Designing a small protein to cover the sheet of NEDD8

A binder for this face of NEDD8, a ubiquitin-like protein, has to solve two chemical problems at once. The site offers a shallow hydrophobic patch on a β-sheet, bordered by basic and polar side chains. Covering the patch can displace water favorably, but any polar group buried along the way needs a new partner.

The target sequence: MLIKVKTLTGKEIEIDIEPTDKVDRIKERVEEKEGIPPQQQRLIFSGKQMNDDKTAADYKVQGGSVLHLVLALRGGDSILTPCV

The starting 70-residue minibinder: SDEISAELKEIILETFEKYAGAKYSEQYRALRATNSKKDYKKILKEIAEKDPRNANVMNFLISMIESMDS

Predicted complex (target, then binder):
Amino acid sequence: MLIKVKTLTGKEIEIDIEPTDKVDRIKERVEEKEGIPPQQQRLIFSGKQMNDDKTAADYKVQGGSVLHLVLALRGGDSILTPCV
Amino acid sequence: SDEISAELKEIILETFEKYAGAKYSEQYRALRATNSKKDYKKILKEIAEKDPRNANVMNFLISMIESMDS
Repeated sequence: MLIKVKTLTGKEIEIDIEPTDKVDRIKERVEEKEGIPPQQQRLIFSGKQMNDDKTAADYKVQGGSVLHLVLALRGGDSILTPCV
Repeated sequence: SDEISAELKEIILETFEKYAGAKYSEQYRALRATNSKKDYKKILKEIAEKDPRNANVMNFLISMIESMDS
């Protein structure tokens, strides 16, 4: 099914996904088109941030759905380390 | 309803602060003080109209609020 992803610059991209595809796979499709690493992506659908481990069907994404792409401030890793 | 969810509010505020920064700190505080979609869209639209540099970000946030109804 074809879905649209809106970006902060006003650009819309179209990607082809399956309902069984996980969100992390959707982010890989976005990387192929925009060059943005998945760990820097936040995908928003119907006012909710999508979790990587869930599927498109879990959020009820359908053909023609519009997702919003927001960039994370930093990579998702914690920098709190107990090492010297 | 006319209210923005707590989850979406956090996303909007974080994005607004990142791209608008201290320039619009008064508007940021107004956005924090309300949950109304009408208030959010009014504030964001006024910025978009007078500040072409930030208009794309403001219009993107407005679009995200409007998509909640679908």

All structures and binding outcomes here were computed, and none rests on a measurement.

The starting design presented two helices to the target. From helix 1, binder Ile11 lay against target Ile44 and Val70, while binder Glu14 paired with target Arg42. From helix 4, binder Phe60 and Met64 covered the region around target His68. Each new design was made from the current lead and compared with it, and all replacements refer to the binder.

Design 1. The combination p.Lys18Gln + p.Tyr19Glu + p.Met68Glu was expected to help. Binder Gln18 kept the lysine's contact with target Leu73, while Glu19 only grazed target Leu8, where tyrosine had packed. In the binder's tail, Glu68 settled against target Ser46 and Gly47, although Ser70 lost its backbone hydrogen bond to Ser46. A more negative binder may suit this basic site, but no single replacement could be credited. This became the current lead.

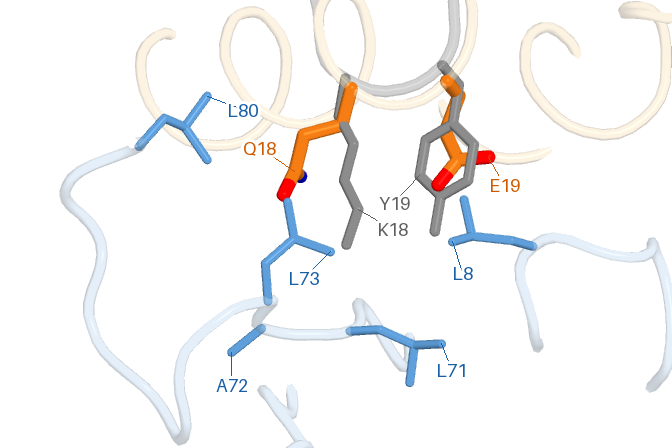
Replacements p.Lys18Gln + p.Tyr19Glu near target Leu8 and Leu73, with old side chains gray, new ones orange and target residues blue. These views use one predicted model apiece and draw its polar contacts as dashes; some don't hold up in repeat predictions, and the text doesn't count them.

Design 2. With p.Glu7Asp + p.Leu8Val, the predicted effect was strongly negative. Binder Glu7 had packed against target Lys48 and hydrogen-bonded to the backbone of Gln49. Aspartate, one carbon shorter, hardly reached either. Binder Val8 still met target Gly47, so lost reach at position 7 was the more visible explanation.

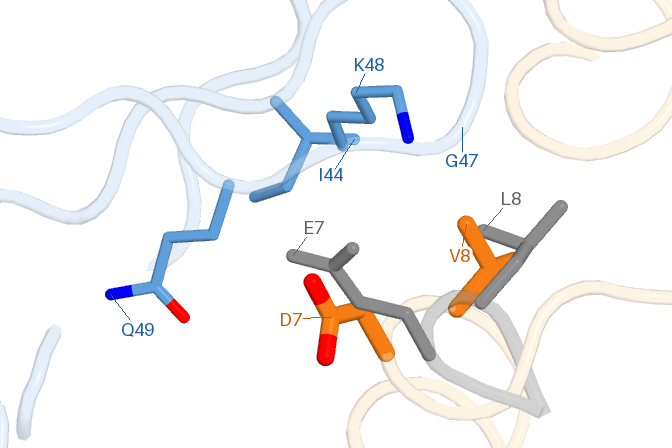
Replacements p.Glu7Asp + p.Leu8Val beside target Gly47, Lys48 and Gln49.

Design 3. The set p.Ile11Trp + p.Asn56Leu + p.Val57Tyr + p.Ser67Thr was computed to be very unfavorable. No reliable binding pose emerged, leaving only the old contacts to reason from. Tryptophan may have crowded target Ile44, and leucine could not reproduce the side-chain hydrogen bonding available to binder Asn56, which had bonded to the backbone of target Thr9.

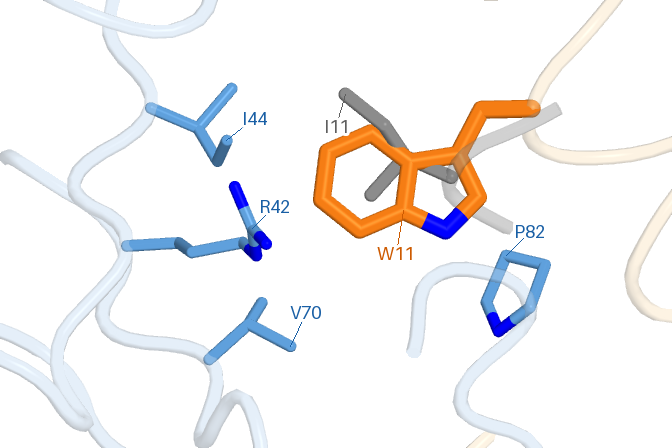
Replacement p.Ile11Trp with target Arg42, Ile44 and Val70.

Design 4. Carrying p.Leu8Ile + p.Glu17Leu + p.Met64Arg + p.Glu68Asn, this design was expected to be a much weaker binder. Its placement was uncertain. Binder Met64 had covered target Ile44 and His68, and arginine would bring a charge onto that largely nonpolar surface. That was a plausible cost, though three other residues changed too.

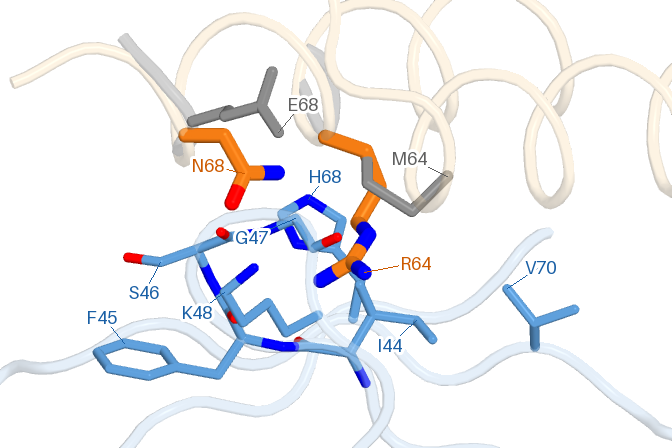
Replacements p.Met64Arg + p.Glu68Asn laid onto the earlier pose, near target Ile44, Ser46, Gly47 and His68.

Design 5. The pair p.Ile11Tyr + p.Asn56Asp was expected to hurt badly. The model found no convincing complex. Tyrosine put a broad ring where binder Ile11 had fitted against target Ile44. Aspartate kept the shape of binder Asn56 but lacked its amide hydrogen-bond donor, which may have mattered beside the backbone of target Thr9.

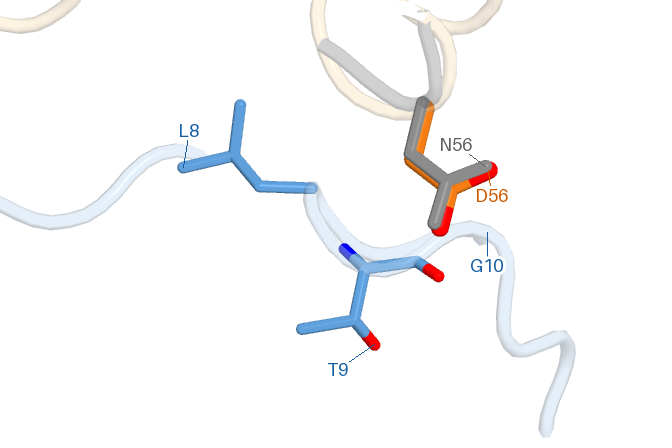
Replacement p.Asn56Asp overlaid on the earlier pose beside target Leu8, Thr9 and Gly10.

Design 6. For p.Glu14Gln + p.Ser63Ile + p.Glu68Asp, the prediction was a large loss, with no dependable pose. Neutralizing binder Glu14 removed the charge behind its salt bridge to target Arg42. Isoleucine also lacked the hydroxyl with which binder Ser63 had bonded to target Lys6 and His68. Either change could have stranded a polar partner.

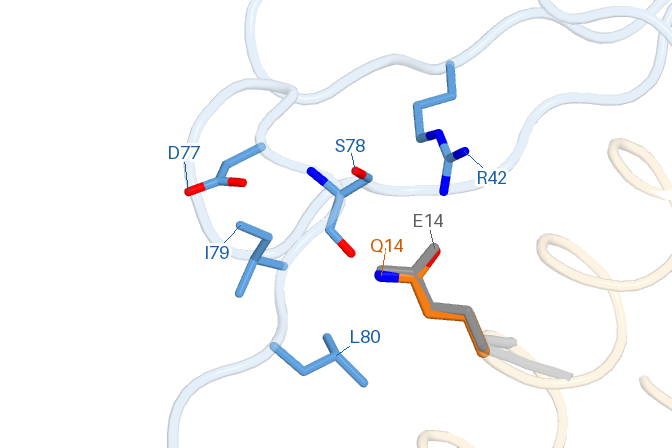
Replacement p.Glu14Gln near target Arg42, shown on the earlier pose.

Design 7. Together, p.Ser5Tyr + p.Leu8Met + p.Glu17Gln were computed to be highly unfavorable. The binder could not be placed with confidence. Its Leu8 had rested on target Gly47, Ser5 had only brushed that glycine, and Glu17 had no lasting contact. These sparse contacts did not explain so large a drop.

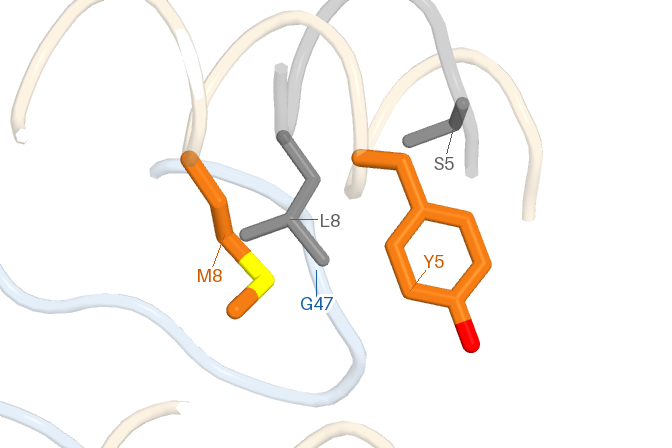
Replacements p.Leu8Met + p.Ser5Tyr on the earlier pose, next to target Gly47.

Design 8. Introducing p.Ile11Asp + p.Phe60Glu was expected to weaken binding greatly. No trustworthy pose remained. Binder Phe60 had spanned target Lys6, Thr7, Leu8, His68 and Val70, while Ile11 covered target Ile44. Two carboxylates would be costly to strip of water here, suggesting that the site's basic rim did not make its center hospitable to acids.

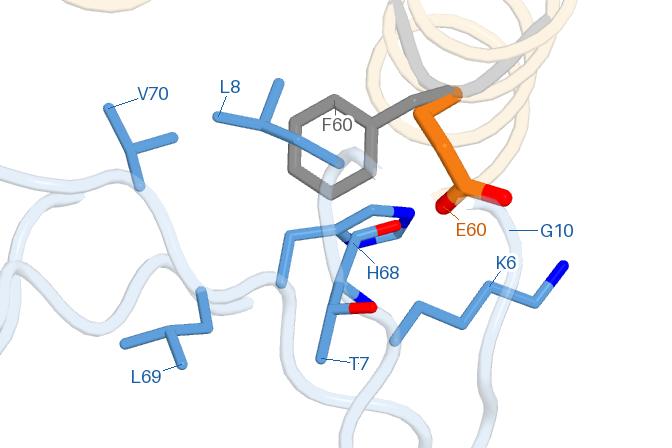
Replacement p.Phe60Glu laid onto the earlier pose among target Lys6, Leu8, His68 and Val70.

Design 9. The predicted effect of p.Glu7Tyr + p.Glu17Val + p.Ser63Leu + p.Met64Gln was sharply negative. With the pose unresolved, the likely problem was mismatched polarity. The binder lost an acid beside target Lys48 and a hydroxyl beside target Lys6, while gaining a polar amide over target Ile44.

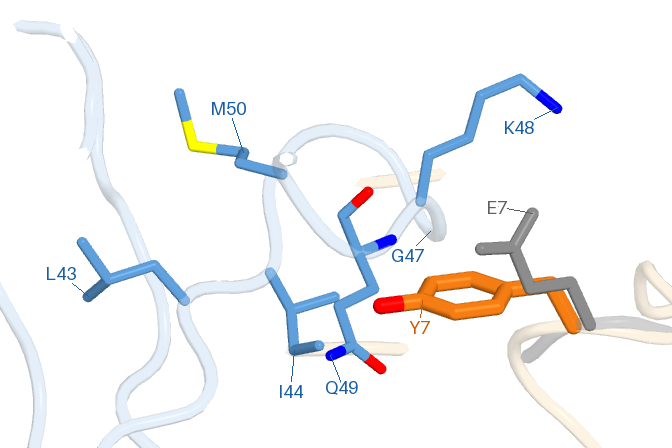
Replacement p.Glu7Tyr near target Lys48 and Gln49, superimposed on the earlier pose.

Design 10. Combining p.Glu7Asn + p.Glu17Tyr + p.Phe60Leu + p.Ser63Val gave what was expected to be a far weaker binder. It had no clear docking arrangement. Leucine kept binder position 60 hydrophobic but offered less surface than the phenyl ring. The replacements at 7 and 63 also altered polar contacts on opposite edges of the site, so the cause stayed ambiguous.

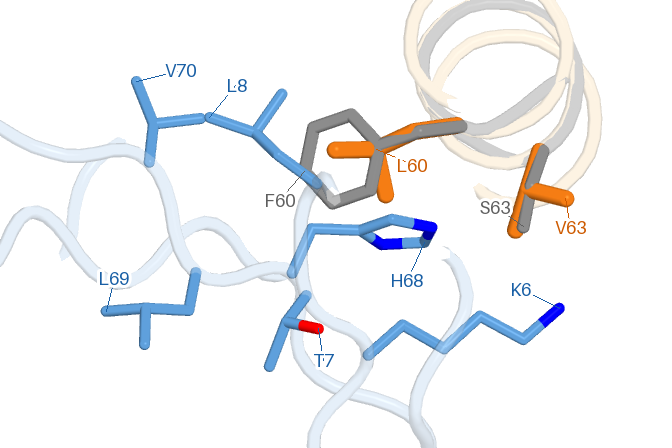
Replacements p.Phe60Leu + p.Ser63Val on the earlier pose, facing target Lys6, Leu8, His68 and Val70.

Design 11. The replacements p.Glu14Trp + p.Phe60Leu + p.Met64Gln + p.Ser67Val were expected to hurt severely. Again the pose was unreliable. Tryptophan could not form the salt bridge to target Arg42, and the changes at binder positions 60 and 64 probably thinned the hydrophobic cover around target His68.

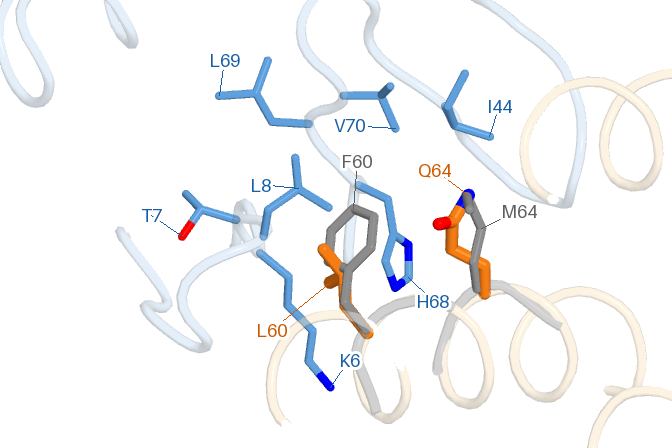
Replacements p.Phe60Leu + p.Met64Gln overlaid on the earlier pose near target Ile44, His68 and Val70.

Design 12. With p.Ser5Tyr + p.Ile11Trp + p.Asn56Ile + p.Glu68Gln, binding was computed to be much less favorable, and no firm pose appeared. As in designs 3 and 5, a large aromatic at binder position 11 arrived together with the loss of Asn56. Crowding at target Ile44 therefore could not be separated from a missing hydrogen bond at target Thr9.

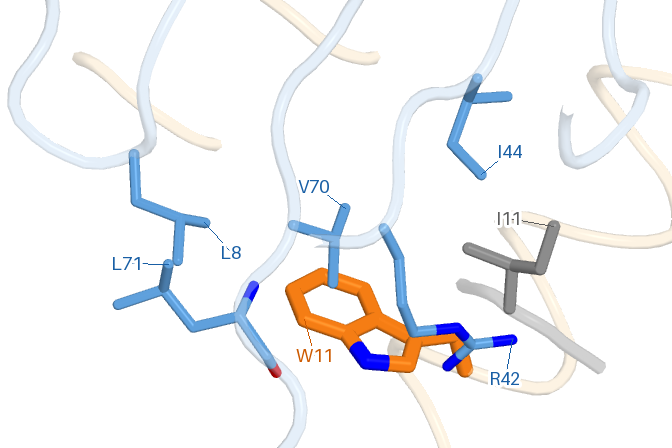
Replacement p.Ile11Trp laid onto the earlier pose beside target Arg42, Ile44 and Val70.

Design 13. For p.Ser25Pro + p.Pro52Ser + p.Val57Ala + p.Ser63Glu, the predicted effect was positive. Binder Glu63 exchanged serine's hydrogen bonds for a salt bridge with target Lys6. Where valine had barely met target Leu8, binder Ala57 made a backbone-to-backbone hydrogen bond, perhaps because its small side chain allowed a closer approach. Binder Thr15 gained contact with target Leu8 and Asn56 with target Gly10, while Glu68 left target Ser46. Positions 25 and 52 stayed off the interface. All four replacements passed into the current lead, their individual contributions unresolved.

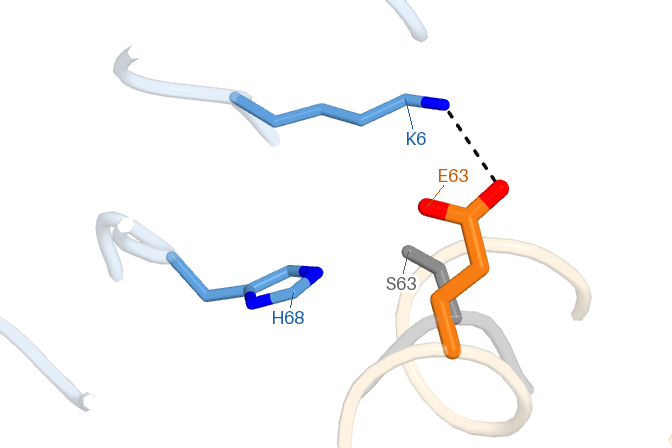
Replacement p.Ser63Glu with target Lys6 and His68.

Design 14. The pair p.Lys9Arg + p.Asp69Pro was computed to be favorable. Neither lysine nor arginine at binder position 9 held a target contact. Pro69, however, packed against target Ser46, which aspartate had not steadily touched. Proline restricts backbone motion and may have steadied the tail there, although it was not tested alone. This design became the current lead.

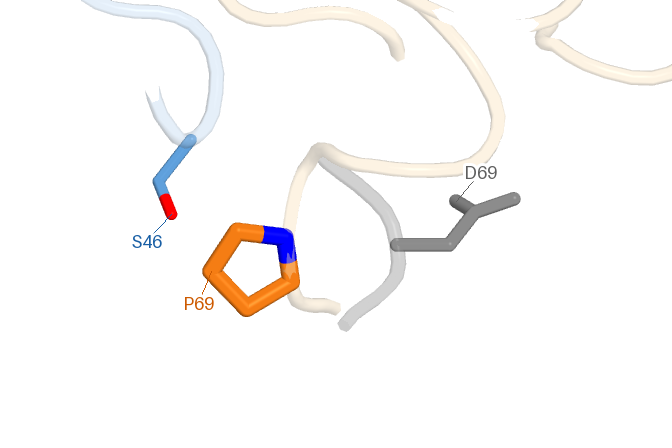
Replacement p.Asp69Pro beside target Ser46.

Design 15. A much weaker binder was expected from p.Gln18Asn + p.Ala57Met + p.Phe60Leu + p.Glu68Lys. The complex was poorly defined. Methionine added bulk where binder Ala57 had approached the backbone of target Leu8, and leucine removed a neighboring ring whose contacts now included target Leu69. Both could have disturbed the seating of helix 4.

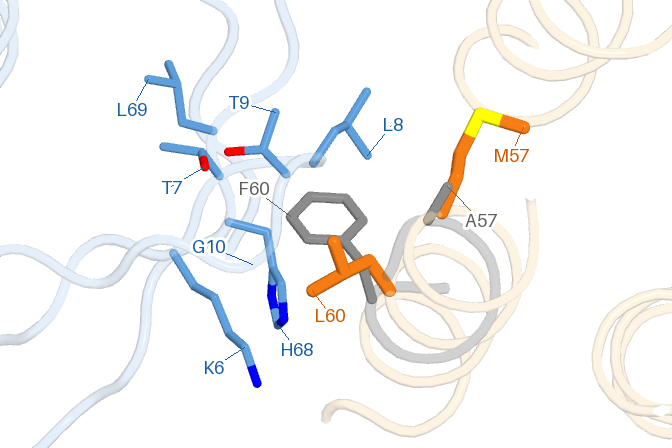
Replacements p.Phe60Leu + p.Ala57Met near target Leu8, Thr9, His68 and Leu69.

Design 16. The set p.Gln18His + p.Glu19Asp + p.Glu63Lys + p.Glu68Asp had a strongly negative predicted effect and no credible pose. Lysine at binder position 63 would face target Lys6 with a like charge, replacing attraction with repulsion. Shortening binder Glu19, which by now packed on target Leu8, may have added to the loss.

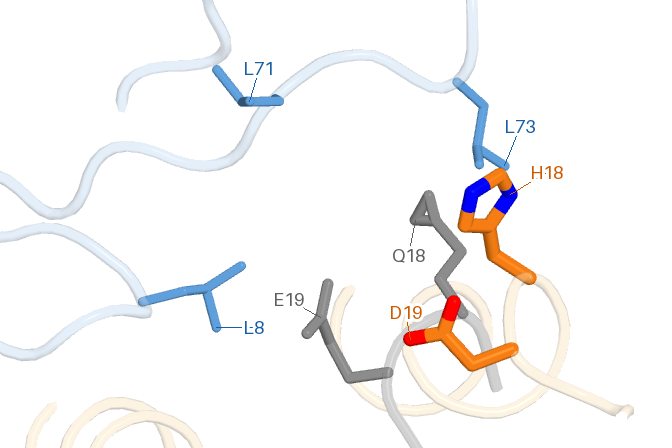
Replacements p.Glu19Asp + p.Gln18His on the earlier pose, near target Leu8, Leu71 and Leu73.

Design 17. Making p.Glu19Lys + p.Ala57Trp was expected to hurt considerably. Binder Trp57 packed on target Leu8 but lost the backbone hydrogen bond, and Lys19 had no steady contact. Binder Asn56 stopped packing against target Thr9 and Gly10, while Glu7 and Ile11 gained contacts with target Gln49 and Val70, respectively. The large ring may have pushed helix 4 away from the target loop.

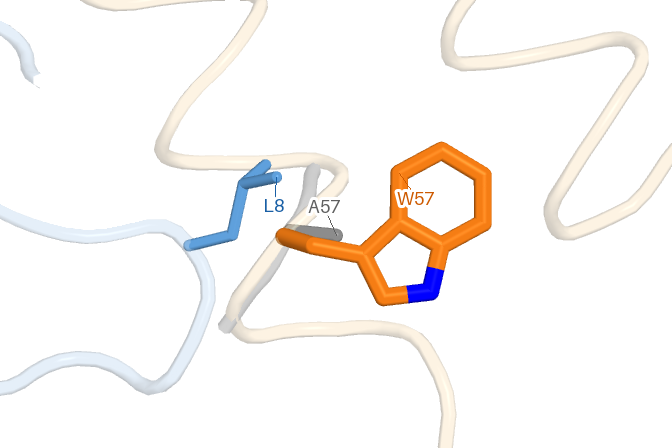
Replacement p.Ala57Trp next to target Leu8.

Design 18. The combination p.Glu7Gln + p.Leu8Phe + p.Gln18Asn + p.Ala57Leu was computed to be very unfavorable. Binder Phe8 reached target Ile44 as well as Gly47, and Asn18 still met target Leu73. But Gln7 lost its hold on target Lys48 and Gln49, and Leu57 only skimmed target Leu8. The Thr15 and Asn56 contacts gained in design 13 also vanished. The extra aromatic packing apparently could not offset these losses.

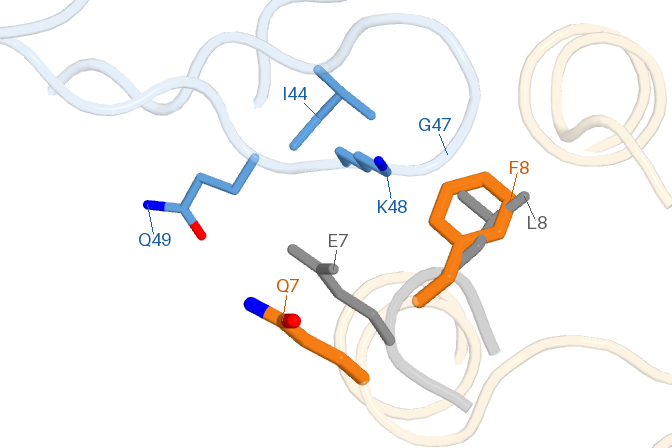
Replacements p.Leu8Phe + p.Glu7Gln with target Ile44, Gly47, Lys48 and Gln49.

Design 14 was the best overall, carrying the replacements from designs 1, 13 and 14. It had a confidently modelled interface and was expected to be a much stronger binder than the start.

Its sequence: SDEISAELREIILETFEQEAGAKYPEQYRALRATNSKKDYKKILKEIAEKDSRNANAMNFLIEMIESEPS

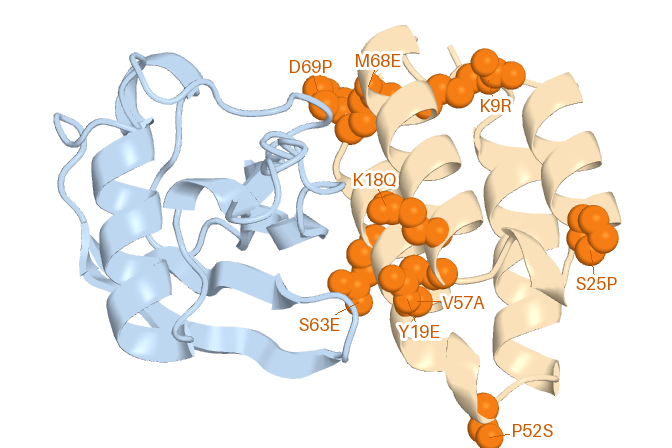
The final complex, with the target pale blue, the binder pale orange and side chains that differ from the start as orange spheres.

The predictions favored a hydrophobic center of closely matched size: binder Ile11 and Met64 on target Ile44, and Phe60 spread between target Leu8, His68 and Val70. Around it they favored glutamates with enough reach, at binder position 7 by target Lys48 and Gln49, at 14 by Arg42, and at 63 by Lys6.

At the target's Leu8–Gly10 loop, the preferred designs had a hydrogen-bonding Asn56 and a small Ala57, with Thr15 and Glu19 packing against Leu8. At the edges, binder Leu8 and Glu68 met target Gly47, Pro69 met Ser46, and Gln18 met Leu73.

Designs fared poorly in the predictions when they put charges in the center, removed or shortened the rim acids, placed large rings at binder position 11, shrank Phe60, or added bulk at 57. Because replacements always came in groups, these preferences are inferences from recurring patterns.